# Side-chain substitutions in a nanobody against a phage protein

The starting design is a 124-residue nanobody (VHH) that meets its target, a phage protein or one domain of it, with all three CDR loops. Every structure and effect described here is predicted, and none rests on binding measurements. Residues are numbered sequentially along each chain, without an antibody numbering scheme.

Target sequence: MKIKLLTDGGYKALEGIKFPVVVDGFEYDGLEHCVGVMGSELLRIGAEDEFMYDAADLSFLVGEECEIVDE

Starting nanobody: QVKLEESGGGSVQTGGSLRLTCAASGRTFILKAMGWFRQAPGKEREFVSGIGLYSDSSGYADSVKGRFTISRDNAKNTVDLQMNSLKPEDTAIYYCAARLLSEIRTNPEEYNYWGQGTQVTVSS

In silico complex, binder last:
Amino acid sequence: MKIKLLTDGGYKALEGIKFPVVVDGFEYDGLEHCVGVMGSELLRIGAEDEFMYDAADLSFLVGEECEIVDE
Amino acid sequence: QVKLEESGGGSVQTGGSLRLTCAASGRTFILKAMGWFRQAPGKEREFVSGIGLYSDSSGYADSVKGRFTISRDNAKNTVDLQMNSLKPEDTAIYYCAARLLSEIRTNPEEYNYWGQGTQVTVSS
């Protein structure tokens, strides 16, 4: 699914990125208001690997930090 | 779901030290900030300290600044509060709280998850 990130989500790894940006993301089972973005996708848009701390993915709050892009 | 558990509370004399630990379990990857609140008898729950889990941000209430230090260990999913130079007015139930946004807020209503609390008693 496509996610429009509106902010850095408070992640230091994303501080240098210009928003908004559209990324590939996914939903968490049983979580309606949070979406995830894979670490590889975040690195693609310019995330600082040093501040990823080996995270496989980072989560974003829908509405406050991102929007789900249909179609 | 997320569960928060506090530990490290107890009784000390004025000038003593205690270290509180909050352990998070469950879907902890959704948490962006954690903090400590306290509630003394007959008073409202008040902000003590907060820390961003994925940033360099931390904050303190003026009444504890210089005496308390908040820290995190993301590998253990814990946040600690080192409390030094304790005073009788620090006596309260201390609560761990967590929120889904990274900004450190002082209003308890902006926190999504809460622990059960741990008693801290400072005698004169």

In CDR1, Arg27 hydrogen-bonds to the backbone of target Asp29 and rests against target Leu31. Binder Phe29 lies against target Tyr28 and Leu31, with a backbone hydrogen bond to target Ser59, while binder Ile30 meets target Cys34. Binder Lys32 lies along target Tyr11, hydrogen-bonds to the target's Ser59 backbone and forms a salt bridge with its Glu65.

In CDR2, Tyr54 contacts target Tyr11 and shares a backbone hydrogen bond with target Lys12, which binder Asp56 engages in a salt bridge. In CDR3, Leu100 and Leu101 cover target Leu61, Leu101 also reaches target Glu64 and Glu65, and Ser102 sits against target Gly10.

## Trial 1: Ala33→Ser/Ser57→Gly

With Ala33→Ser in CDR1 and Ser57→Gly in CDR2, the design ranks worse than the start, which remains the running best. Neither original residue consistently touches the target, so contacts do not explain why the variant cannot be placed reliably.

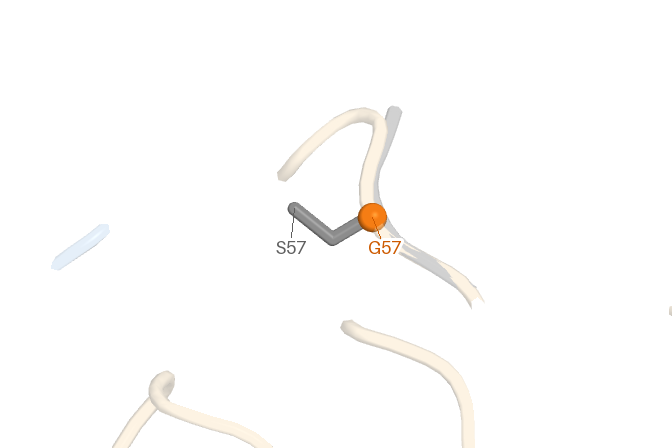
Ser57→Gly overlaid on the earlier pose, with the old side chain gray and the new orange; target residues, blue in these close-ups, are too distant to appear. Only one of the repeated predictions is pictured each time, with dashes for its possible hydrogen bonds; some don't hold up in repeat predictions, and the text doesn't count them.

## Trial 2: Ser55→Arg

Ser55→Arg in CDR2 is expected to give a stronger binder and is carried forward. Serine only grazes target Gly10 and Lys12, whereas arginine settles against Gly10, and binder Lys32 gains a hydrogen bond to the backbone of target Gly9. A long, positive side chain plausibly suits this acidic target.

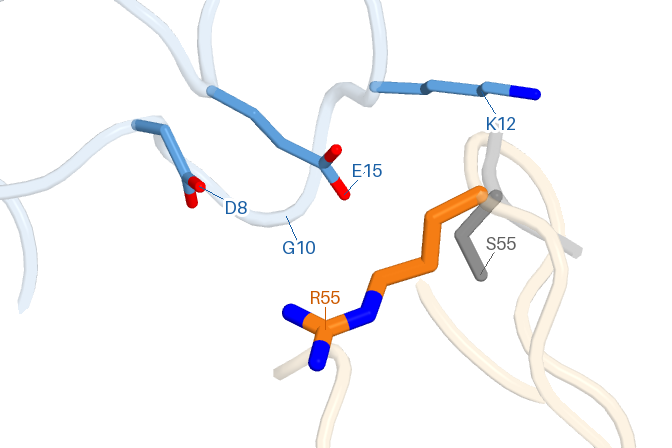
Ser55→Arg with target Asp8, Gly10, Lys12 and Glu15.

## Trial 3: Phe29→Leu/Ser102→Gly

Phe29→Leu/Ser102→Gly ranks far worse than the running best. In CDR1, leucine keeps target Tyr28 and the Ser59 hydrogen bond but trades contact with Leu31 for Ser59. In CDR3, glycine nearly loses target Gly10. Both side chains shrink, and either loss of surface could be responsible.

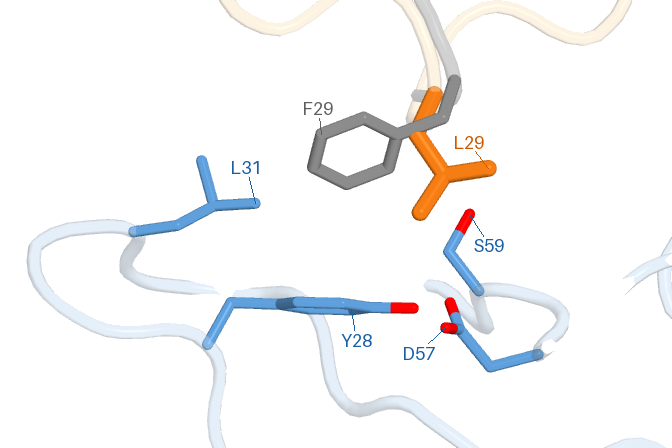
Phe29→Leu with target Tyr28, Leu31, Asp57 and Ser59.

## Trial 4: Tyr54→Asn/Ser102→His

Tyr54→Asn/Ser102→His is expected to be a much weaker binder. It removes the ring beside target Tyr11 and adds bulk beside target Gly10. The modelled placement is too uncertain to reveal new contacts.

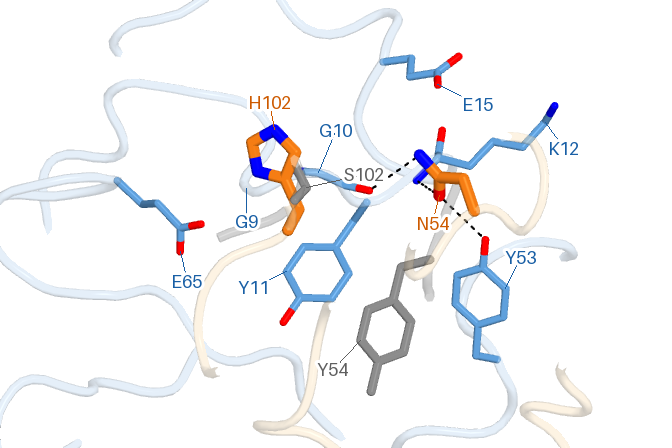
Tyr54→Asn/Ser102→His with target Gly10, Tyr11, Lys12 and neighbours.

## Trial 5: Leu101→Asn

Leu101→Asn, in CDR3, ranks far worse, and no dependable arrangement of the complex emerges. Leucine spans target Leu61, Glu64 and Glu65. A polar amide of similar size is probably a poor cover for the hydrophobic Leu61.

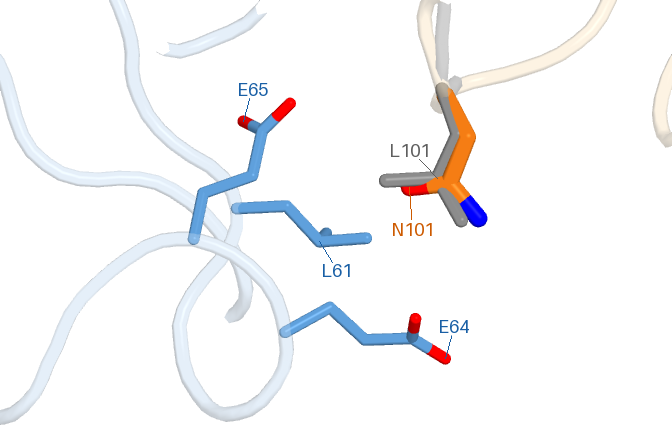
Leu101→Asn overlaid on the earlier pose, with target Leu61, Glu64 and Glu65.

## Trial 6: Tyr54→Phe

Tyr54→Phe is predicted to be a much weaker binder, and its position on the target is unresolved. Only a hydroxyl is removed. Tyrosine's contact with target Tyr11 and backbone bond to target Lys12 should both be possible for phenylalanine, so they do not explain the loss.

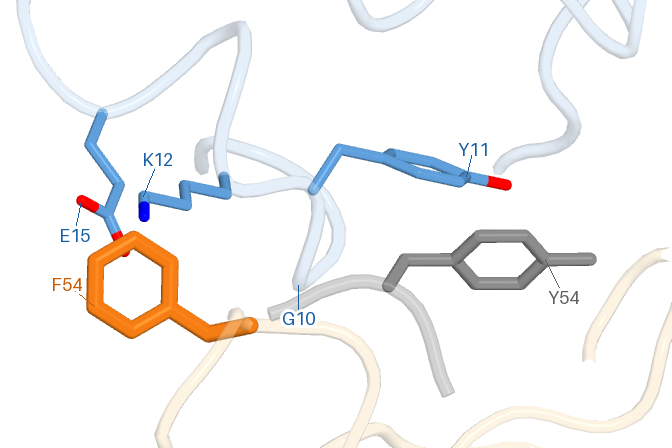
Tyr54→Phe overlaid on the earlier pose, with target Gly10, Tyr11, Lys12 and Glu15.

## Trial 7: Arg55→Lys/Ile104→Leu

Arg55→Lys/Ile104→Leu ranks far worse despite its conservative chemistry. Binder Arg55 rests against target Gly10, whereas Ile104 in CDR3 has no lasting target contact. The variant docks ambiguously, and this trial cannot separate the two substitutions.

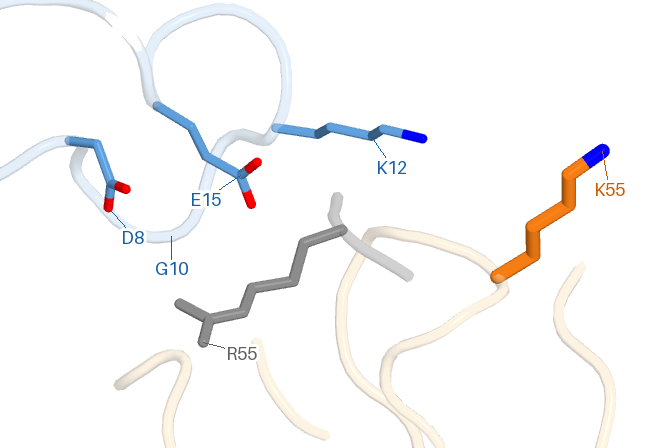
Arg55→Lys overlaid on the earlier pose, with target Asp8, Gly10, Lys12 and Glu15.

## Trial 8: Arg55→Lys

Arg55→Lys alone also ranks far worse, again without a reliable placement, so it suffices to account for the previous result. Positive charge is evidently not enough. Arginine's flat guanidinium group may lie against target Gly10 and offer hydrogen bonds in ways that lysine's amine cannot.

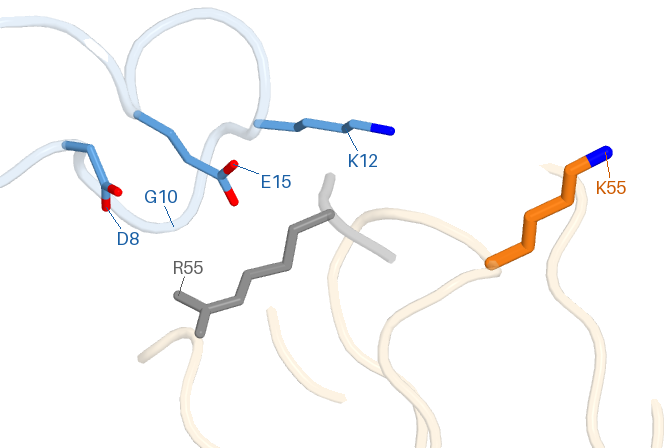
The single substitution Arg55→Lys overlaid on the earlier pose, with target Asp8, Gly10, Lys12 and Glu15.

## Trial 9: Arg27→Asn/Ser58→Thr

Arg27→Asn/Ser58→Thr ranks better and becomes the running best, with Arg55 retained. Asparagine gives up the hydrogen bond to target Asp29 and only brushes target Leu31. Position 58, in CDR2, has no persistent target contact before or after. The contacts do not explain the gain, and neither substitution can be credited alone.

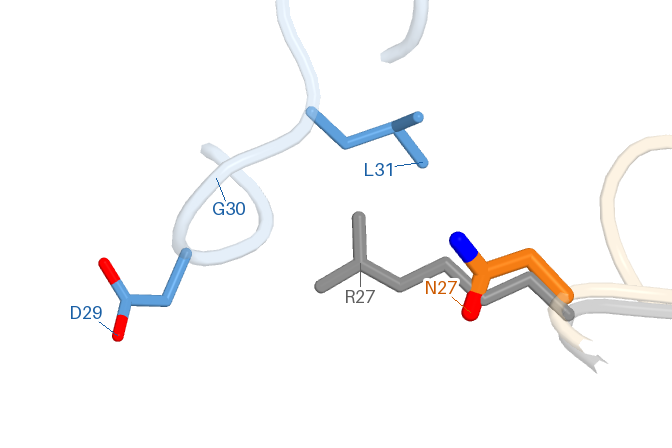
Arg27→Asn with target Asp29, Gly30 and Leu31.

## Trial 10: Phe29→Met/Leu100→Val

Phe29→Met/Leu100→Val is expected to be a much weaker binder. Methionine keeps target Tyr28 and the Ser59 hydrogen bond but loses Leu31, and the shorter valine scarcely reaches target Leu61. Binder Ile30 also leaves target Cys34, suggesting that hydrophobic contact loosens across both loops.

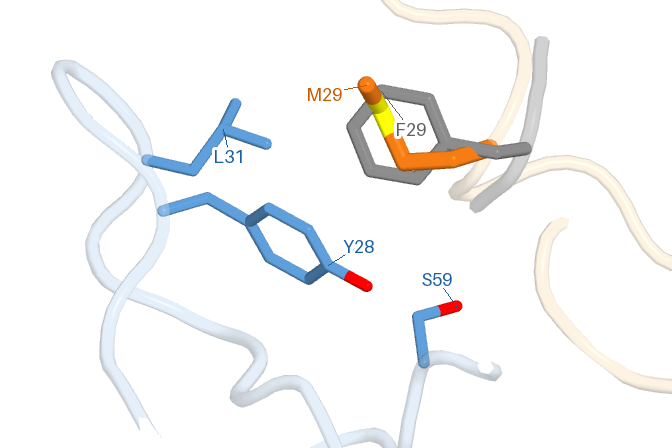
Phe29→Met with target Tyr28, Leu31 and Ser59.

## Trial 11: Leu100→Tyr/Leu101→Ala

Leu100→Tyr/Leu101→Ala ranks far worse. Tyrosine adds target His33 and Cys34 to its Leu61 contact, while alanine keeps target Leu61 and Glu65 but loses Glu64. Binder Phe29 loses target Leu31 and its Ser59 hydrogen bond, and binder Ile30 shifts from target Cys34 to Leu31.

Binder Lys32 now rests against target Gly9, and binder Arg55 gains a salt bridge with target Glu15. These additions apparently cannot offset the disturbance to CDR1 and the smaller side chain at 101.

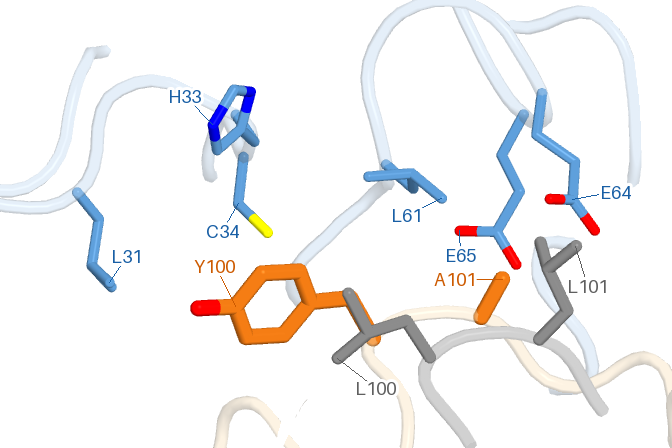
Leu100→Tyr/Leu101→Ala with target Leu31, His33, Cys34, Leu61, Glu64 and Glu65.

## Trial 12: Phe29→Tyr/Leu100→Ile

Phe29→Tyr/Leu100→Ile also ranks far worse, although both new residues keep their predecessors' contacts. Elsewhere, binder Ile30 loses target Cys34, and binder Leu101 loses target Glu64 and Glu65. Binder Arg55 gains a salt bridge with target Glu15, and binder Ser102 closes on target Gly10. Small changes of shape may thus unseat neighbouring residues.

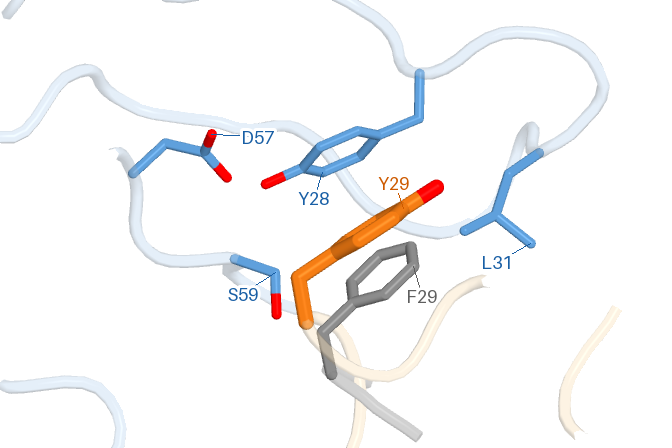
Phe29→Tyr with target Tyr28, Leu31, Asp57 and Ser59.

## Trial 13: Tyr54→Trp/Ser102→Leu

With Tyr54→Trp/Ser102→Leu, the design is expected to be a much weaker binder. Both side chains grow, one beside target Tyr11 and the other where serine now only skims target Gly10. Crowding is possible, but the model is too uncertain to show it.

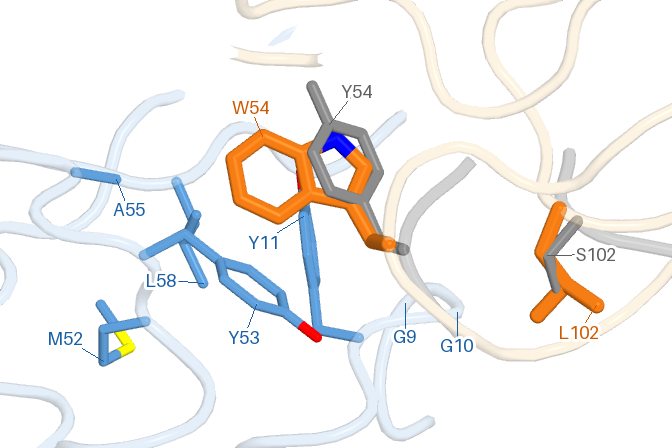
Tyr54→Trp/Ser102→Leu with target Gly9, Gly10, Tyr11 and neighbours.

## Trial 14: Tyr54→Glu/Leu100→Phe

Tyr54→Glu/Leu100→Phe ranks far worse and yields no trustworthy pose. It puts a negative charge beside target Tyr11 and a bulky ring where leucine meets target Leu61, and either might be unfavourable.

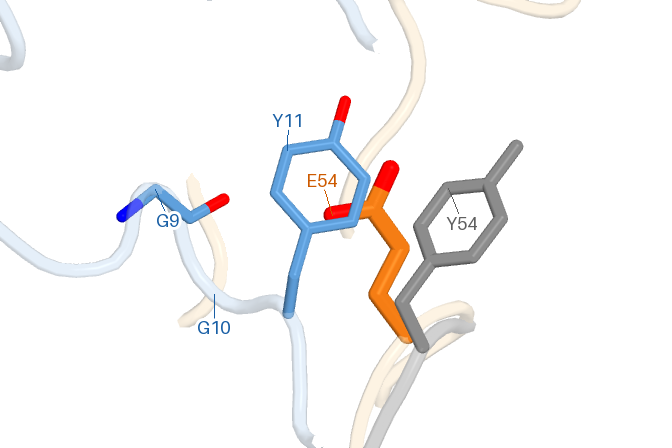
Tyr54→Glu overlaid on the earlier pose, with target Gly9, Gly10 and Tyr11.

## Trial 15: Tyr54→Glu

On its own, Tyr54→Glu ranks worse, though by less than the preceding pair, which suggests that Phe100 adds a cost of its own. Glutamate keeps the contact with target Tyr11 and the backbone bond to target Lys12, so these do not explain the decline. Since phenylalanine also loses ground, aromatic character alone cannot be what favours tyrosine.

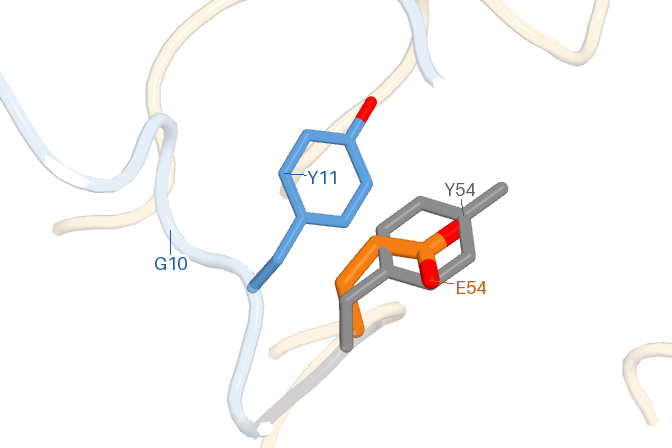
Tyr54→Glu with target Gly10 and Tyr11.

## Trial 16: Leu101→Phe

Leu101→Phe is predicted to be a much weaker binder, with no well-defined placement. Taken with the asparagine result, this suggests that the site formed by target Leu61, Glu64 and Glu65 selects for leucine's shape as well as its hydrophobicity.

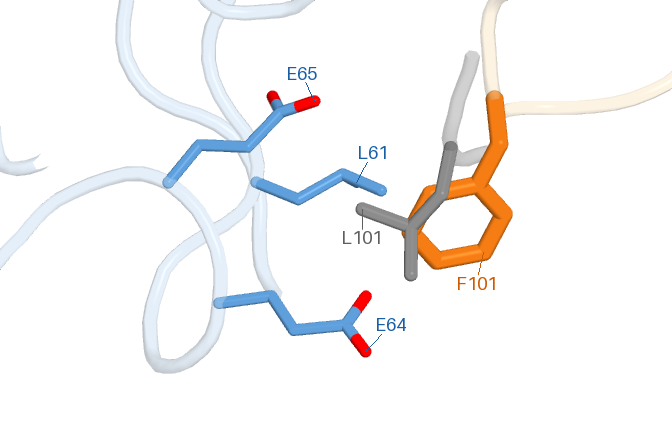
Leu101→Phe with target Leu61, Glu64 and Glu65.

## Trial 17: Ile30→Glu/Leu101→Tyr

Ile30→Glu/Leu101→Tyr ranks far worse, and its contacts cannot be read reliably. A charge replaces the nonpolar group against target Cys34, and another ring replaces the leucine over target Leu61. The phenylalanine result makes the ring a likely contributor, leaving the effect of Glu30 unknown.

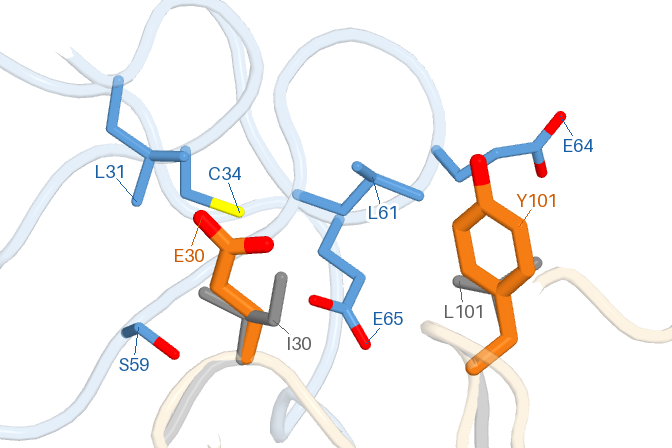
Ile30→Glu/Leu101→Tyr overlaid on the earlier pose, with target Leu31, Cys34, Ser59, Leu61, Glu64 and Glu65.

## Trial 18: Asn27→Arg/Gly52→Arg

Asn27→Arg/Gly52→Arg is expected to be a stronger binder and becomes the running best. Restoring Arg27 recovers the hydrogen bond to target Asp29 and the contact with target Leu31. In CDR2, Arg52 lightly touches target Gly10, where glycine made no steady contact.

Binder Phe29 also gains contact with target Ser59, and binder Arg55 forms a salt bridge with target Glu15. Extra positive charge may suit the acidic surface, though neither substitution is isolated.

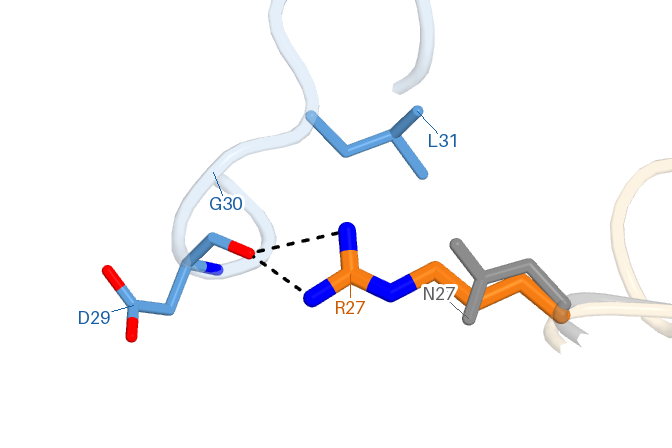
Asn27→Arg with target Asp29, Gly30 and Leu31.

## Trial 19: Lys32→Arg

Lys32→Arg, in CDR1, ranks far worse and leaves the docking uncertain. Lysine lies along target Tyr11, hydrogen-bonds to the backbones of target Gly9 and Ser59, and pairs with target Glu65. Its compact amine probably fits among these partners in a way that the broader guanidinium cannot.

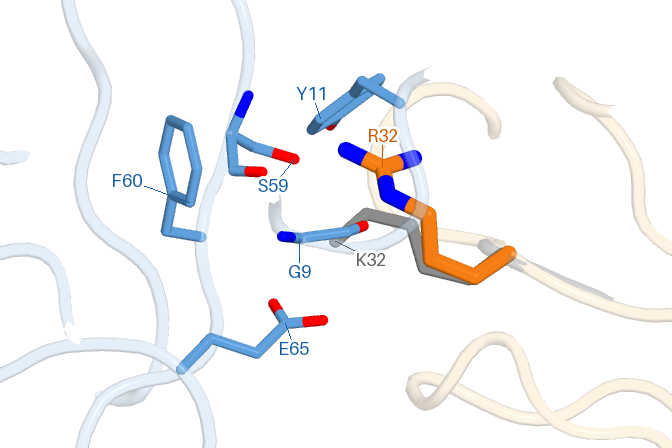
Lys32→Arg overlaid on the earlier pose, with target Gly9, Tyr11, Ser59, Phe60 and Glu65.

## The overall best design and what the target favours

The overall best comes from trial 18 and differs from the start by Gly52→Arg/Ser55→Arg/Ser58→Thr. It ranks far better than the start, although its predicted interface is only moderately certain.

Final nanobody: QVKLEESGGGSVQTGGSLRLTCAASGRTFILKAMGWFRQAPGKEREFVSGIRLYRDSTGYADSVKGRFTISRDNAKNTVDLQMNSLKPEDTAIYYCAARLLSEIRTNPEEYNYWGQGTQVTVSS

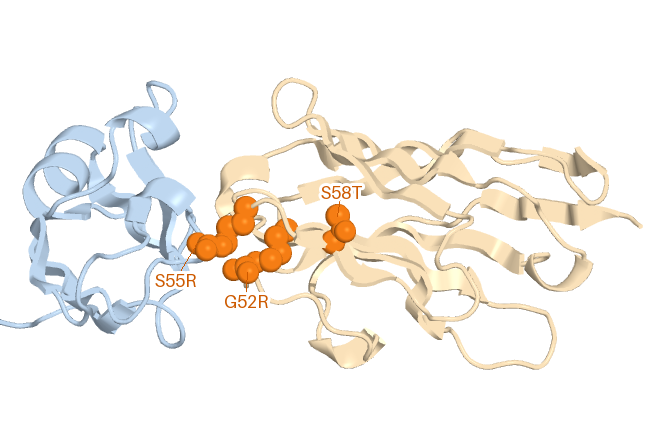
The final complex, with the target pale blue, the binder pale orange and side chains that differ from the start as orange spheres.

The predictions favour two specific positive side chains on the binder: lysine at 32, among target Gly9, Tyr11, Ser59 and Glu65, and arginine at 55, which in the final model forms salt bridges with target Asp8 and Glu15 and lies against Lys12. They also favour tyrosine at 54 beside target Tyr11 and leucine at 101 over target Leu61.

Binder Phe29, Ile30 and Leu100 supply hydrophobic contact with target Tyr28, Leu31, Cys34 and Leu61 and appear worth keeping, although they are only ever changed in pairs. The designs that rank better with binder Arg27, Arg52 and Thr58 do not establish any of them as individually necessary.

The predictions argue against swapping lysine and arginine at 32 or 55, replacing Tyr54, placing an amide or a ring at 101, and accepting new contacts that displace CDR1. At the core of this modelled interface, even chemically similar side chains are poor substitutes.